Biochemist: An arginine ends the target chain, right at the binding site. The target is a universal stress protein from Sutterellaceae: MKVLICTDGSTLSEKAVEAAIGVAKPLNAELVGITVIAEASLKGAPETVKRLKQIEEMTKEAGLDCTIKAVVAPAPWIGITETAKEEEVDFVVMASRGMGSIGSLLLGSETQKTLSSIDRPVLVVR

The starting minibinder has 66 residues: NNEIIFVDISGINKQGEEVAIVFFKKARLLKKVIKLLEYIVEKMKDTDDKLSLSMFKQILKKTKAL

Folding the sequences together gives this model.
Amino acid sequence: MKVLICTDGSTLSEKAVEAAIGVAKPLNAELVGITVIAEASLKGAPETVKRLKQIEEMTKEAGLDCTIKAVVAPAPWIGITETAKEEEVDFVVMASRGMGSIGSLLLGSETQKTLSSIDRPVLVVR
Amino acid sequence: NNEIIFVDISGINKQGEEVAIVFFKKARLLKKVIKLLEYIVEKMKDTDDKLSLSMFKQILKKTKAL
């Protein structure tokens, strides 16, 4: 079983990573941890490295196998949807909102677009 | 049917914080989501995490009622 986790560095996406780990442990699932970036030159950026390192550290503390990568895409929902297909994941875990979203909204725009486009189950954490 | 089905369930994580975990799915994914939830519940029965187990059982019950 394979699970995709996406972070944008927000505290809500950190809760989504925690939830994904909590489900992956009893399933003995493999984890693919990603952050989506606008261009390849950002792969070495401090924020990109920090986001991926956070997933790696949390999964290592949990004793789980995790592959991390920076995904280059025009928008987060595109990167998530494409990676889910390429990795053949069984489901996706993500936050209900990203950084900079209005807190009164039920779902952020990237989460809505992911749910409308993806052909795999999604666990949305809020 | 491409409508997003929202399932809003509140639970408490291991840190005692209130967490709502929501499944969004297209109607064509309903059987896949039910099977996934059944598998999660089955695997969580053997864990110490009774709050997560209860939460996924509630999500499964609501999802089956759709």

How do they meet?

Structural biologist: Every structure and outcome here is computed, with no experimental check. The binder's second strand pairs with the target strand leading to that arginine, R126, while its helices cover a largely hydrophobic surface alongside. Each mutant is compared with the parent, the best binder so far.

Biochemist: What about I to V at position 9, F to V at 24 and S to L at 52?

Structural biologist: Predicted binding is stronger, and this becomes the parent. Binder V24 gives up target L107 but keeps L115 and adds a backbone hydrogen bond to V122, extending the strand pairing. Binder L52 reaches target G22, while position 9 has no lasting contact. No single mutation can take the credit.

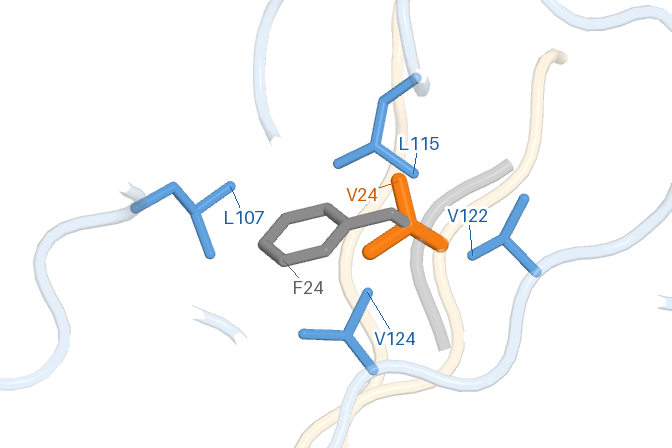
F to V at position 24, with the old side chain gray, the new orange, and target L107, L115 and V122 blue. Only one of the repeated predictions is pictured each time, with dashes for its possible hydrogen bonds; only those that persist from model to model count as bonds in the text.

Biochemist: And V to M at position 9, K to R at 26 and L to V at 52?

Structural biologist: The predicted effect is negative. In the parent, K26 hydrogen-bonds to the target backbone at S116 and I118. The mutant cannot be placed reliably, so the cause stays open.

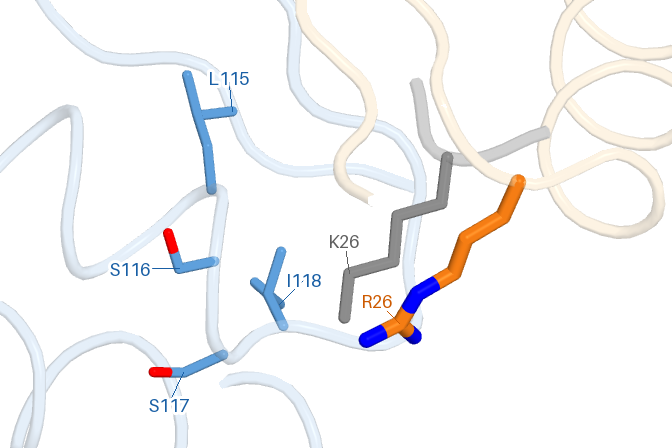
K to R at position 26, near target S116 and I118.

Biochemist: Y to W at position 39, alone?

Structural biologist: That is predicted to impair binding. Either ring, on the binder's first helix, rests against target M1 and L27, but binder I40 loses target V23 and binder F56 loses target L123. The bulkier indole may disturb neighboring packing.

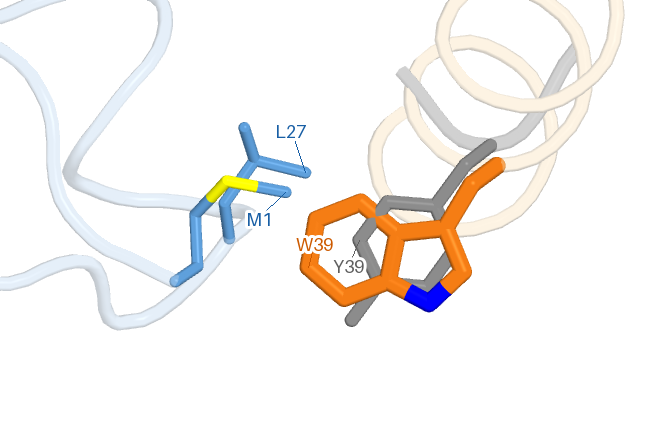
Y to W at position 39, beside target M1 and L27.

Biochemist: V to Y at position 9, A to Q at 20 and L to V at 36?

Structural biologist: Predicted binding is weaker, with no dependable arrangement to inspect. The parent's L36 nestles against target M1, F91 and P121; valine might fall short, but that is conjecture.

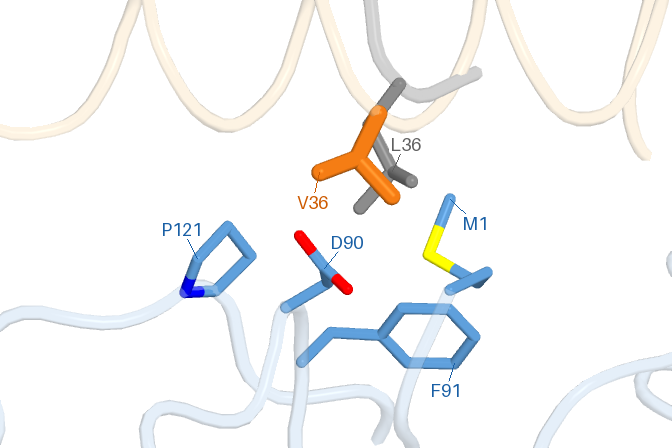
L to V at position 36, among target M1, F91 and P121.

Biochemist: How about D to W at position 8 and E to W at 17?

Structural biologist: The pair is predicted to destabilize the complex. Binder D8's salt bridge to target R126 disappears, the binder shifts, and its A20 loses a backbone hydrogen bond to that arginine. Neither tryptophan finds much target surface in return.

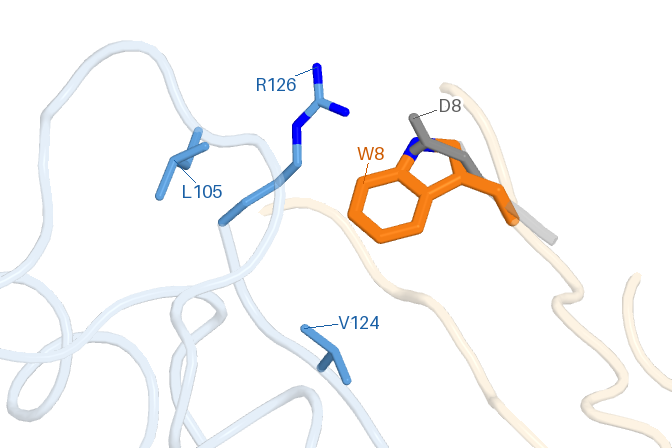
D to W at position 8, near target V124 and R126.

Biochemist: V to Y at position 9 with F to N at 23?

Structural biologist: The predicted effect is negative, and the binder's placement is uncertain. The parent's F23 covers target P121 and L123, a nonpolar patch that probably suits asparagine poorly, though position 9 could also contribute.

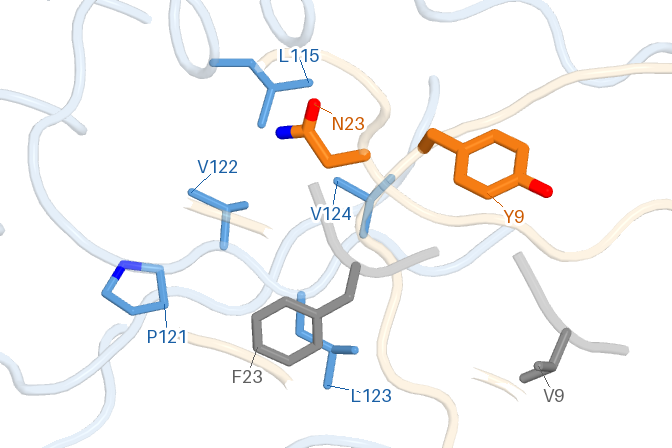
F to N at position 23 and V to Y at 9, overlaid on the parent's pose by target P121 and L123.

Biochemist: What does V to G at position 24 do?

Structural biologist: It is predicted to impair binding. Glycine only grazes target L115 and V122, where valine supplies packing and a backbone hydrogen bond. Its flexibility probably also loosens the strand.

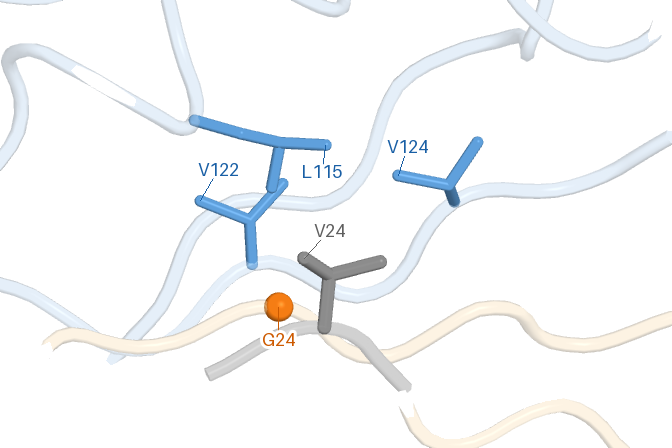
V to G at position 24, opposite target L115 and V122.

Biochemist: A to E at position 20?

Structural biologist: Predicted binding is essentially unchanged, so the parent stays. Glutamate keeps the backbone hydrogen bond to target R126 and adds a salt bridge, perhaps offset by packing lost at binder F6, L36 and I40.

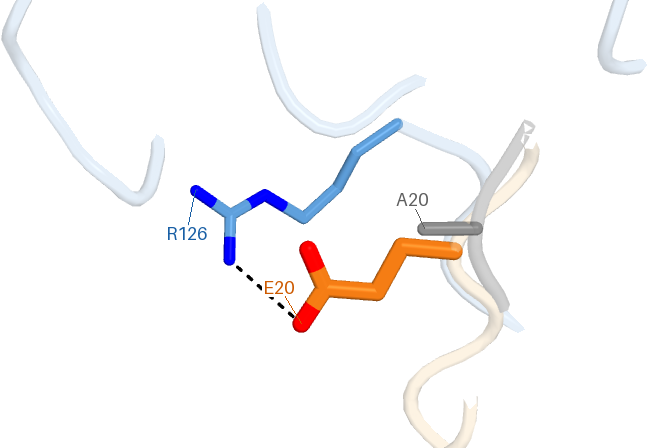
A to E at position 20, beside target R126.

Biochemist: And A to Y at position 20 with V to E at 24?

Structural biologist: They are predicted to destabilize the complex. The binder moves, and both positions lose their backbone hydrogen bonds, to target R126 and V122 respectively. A charge facing target L115 is plausibly costly, but the tyrosine may share the blame.

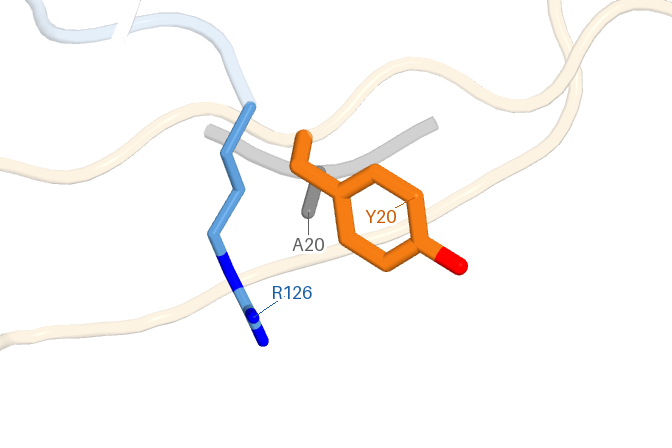
A to Y at position 20, with target R126.

Biochemist: F to L at position 23, L to K at 36 and Y to E at 39?

Structural biologist: Predicted binding is weaker. Binder K36 trades hydrophobic contacts for a salt bridge with target D90, binder L23 loses target L123, and binder E39 loses target L27. The charge pair apparently cannot repay that packing.

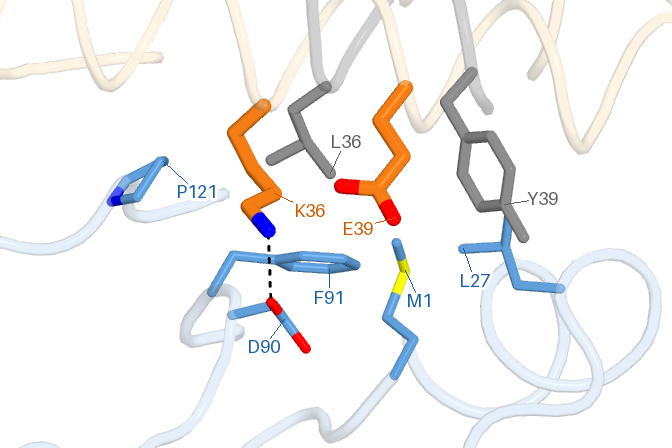
L to K at position 36 and Y to E at 39, near target M1, L27 and D90.

Biochemist: V to S at position 22 and Y to N at 39?

Structural biologist: These are predicted to stabilize the complex greatly, and both carry forward. Binder S22 keeps the backbone pairing with target V124 and hydrogen-bonds to R126, which valine merely leans on. Binder N39 retains little contact with target M1 and L27. A hydroxyl suits arginine, making serine the likelier contributor, though it isn't isolated.

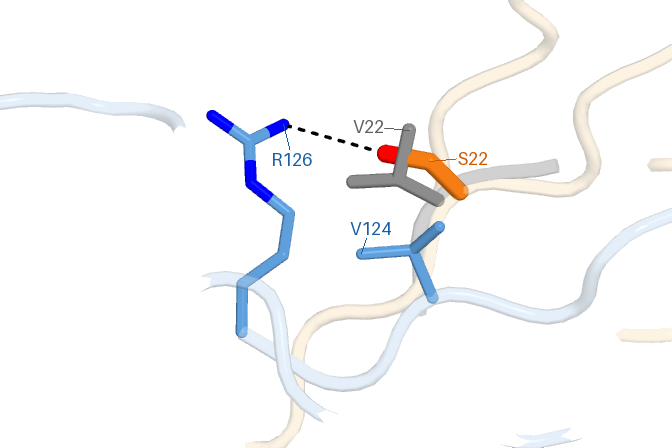
V to S at position 22, opposite target V124 and R126.

Biochemist: What about D to E at position 8 and S to V at 22?

Structural biologist: Predicted binding is much weaker. Binder E8 makes a salt bridge with target R126, which the parent's D8 now only brushes, but V22 cannot supply serine's hydrogen bond. That again suggests the hydroxyl matters.

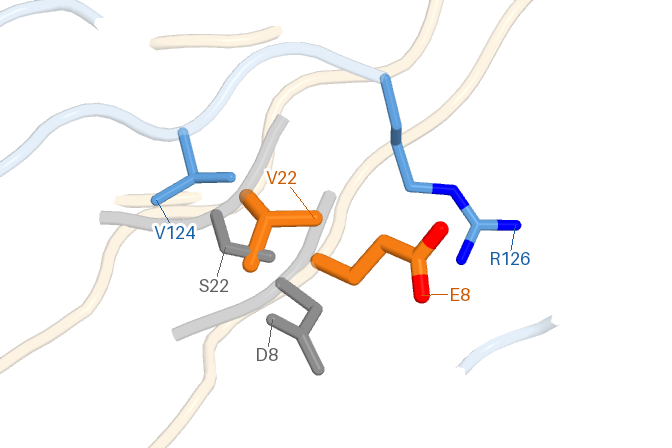
S to V at position 22 and D to E at 8, around target V124 and R126.

Biochemist: I to V at position 4 and N to Y at 39?

Structural biologist: The predicted effect is negative. Tyrosine regains target M1 and L27, but the shorter V4, on the binder's first strand, loses target S116. Binder S22's hydrogen bond to target R126 also goes, and either loss could matter.

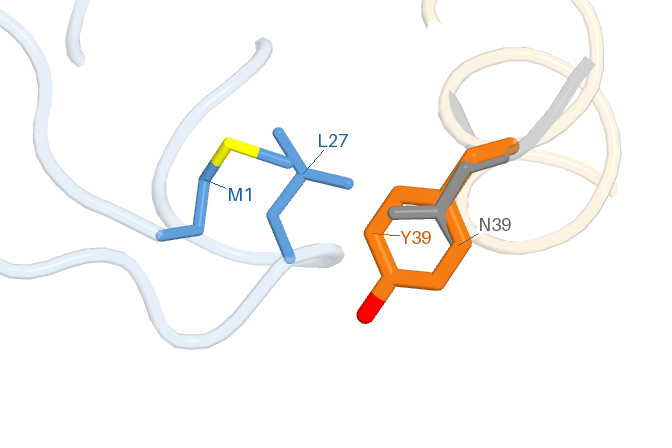
N to Y at position 39, beside target M1 and L27.

Biochemist: I to N at position 4, F to E at 23 and L to Y at 52?

Structural biologist: They are predicted to impair binding severely, leaving no trustworthy geometry. All three parent residues lie against the target, L52 on the target helix at G22 and V23. Added polarity and crowding are possible causes.

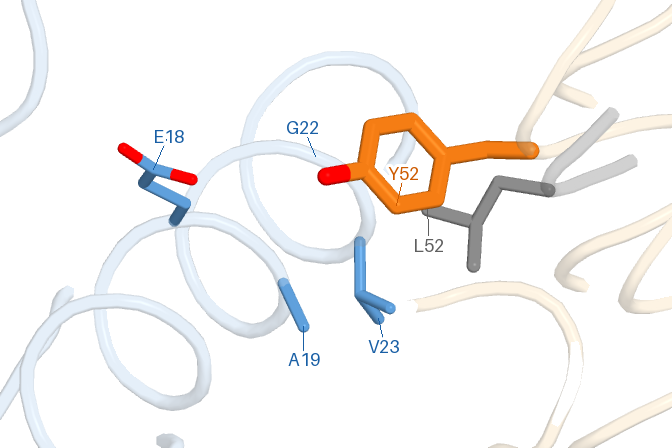
L to Y at position 52, near target G22 and V23.

Biochemist: I to F at position 21, alone?

Structural biologist: That is predicted to improve binding and becomes the parent. Phenylalanine keeps isoleucine's contacts with target L123 and V125 and also reaches A19, probably filling space between the target's strand and helix.

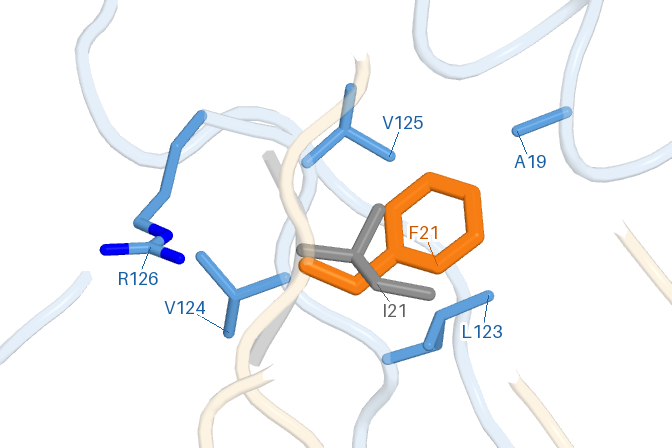
I to F at position 21, among target A19, L123 and V125.

Biochemist: K to F at position 25 with N to Y at 39?

Structural biologist: The predicted effect is positive, and both are kept. Binder F25 lies on target P121 as lysine does, though an aromatic face may suit proline better. Binder Y39 restores packing with target M1 and L27. That mutation also appears in a losing mutant, so its own contribution is unclear.

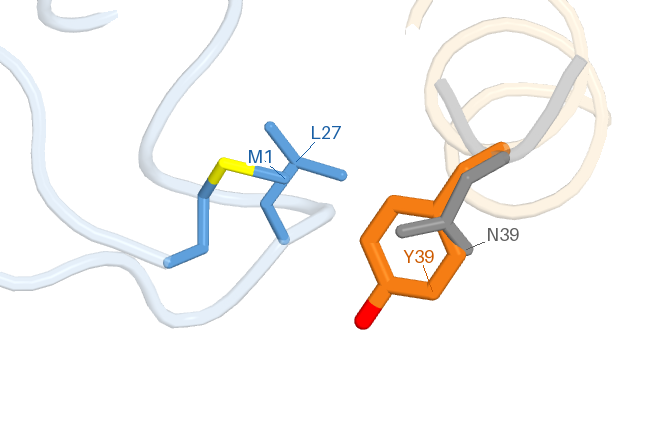
N to Y at position 39, with target M1 and L27.

Biochemist: F to M at position 21 and S to T at 22?

Structural biologist: The predicted effect is neutral, and the parent stays. Methionine loses target A19 but holds L123 and V125, while threonine preserves the hydrogen bond to target R126. Threonine is branched like valine, hinting that the hydroxyl counts more than small size.

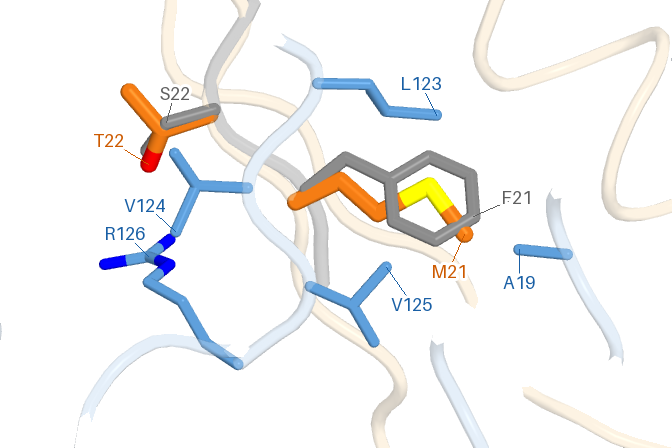
F to M at position 21 and S to T at 22, near target A19, L123 and R126.

Biochemist: Which design comes out best?

Structural biologist: The current parent, with predicted binding far stronger than the start's. It carries V9, F21, S22, V24, F25 and L52, with Y39 restored: NNEIIFVDVSGINKQGEEVAFSFVFKARLLKKVIKLLEYIVEKMKDTDDKLLLSMFKQILKKTKAL

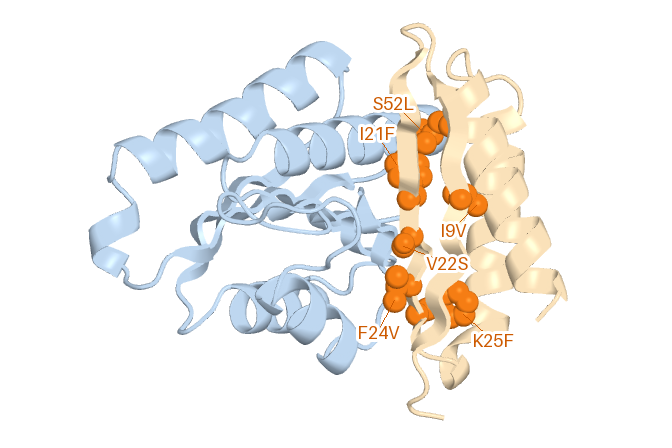
The final complex, with the target pale blue, the binder pale orange and side chains that differ from the start as orange spheres.

Biochemist: So what does this target want from a binder?

Structural biologist: The predictions favor a strand whose positions 20, 22 and 24 pair with the target backbone at R126, V124 and V122. Along it, they favor a hydroxyl at 22 for target R126, valine at 24 against target L115, and large hydrophobic side chains at 21, 23 and perhaps 25, over target V125, L123 and P121. On the binder's helices, L36, Y39 and L52 cover the adjoining nonpolar surface, although asparagine appears tolerable at 39.

They disfavor glycine at 24 and tryptophan at 39 and, judging only from combined mutations, polar or charged replacements at 23, 24 and 36. Added salt bridges bring no predicted gain in these mutants, where packing or hydrogen bonds are lost alongside them.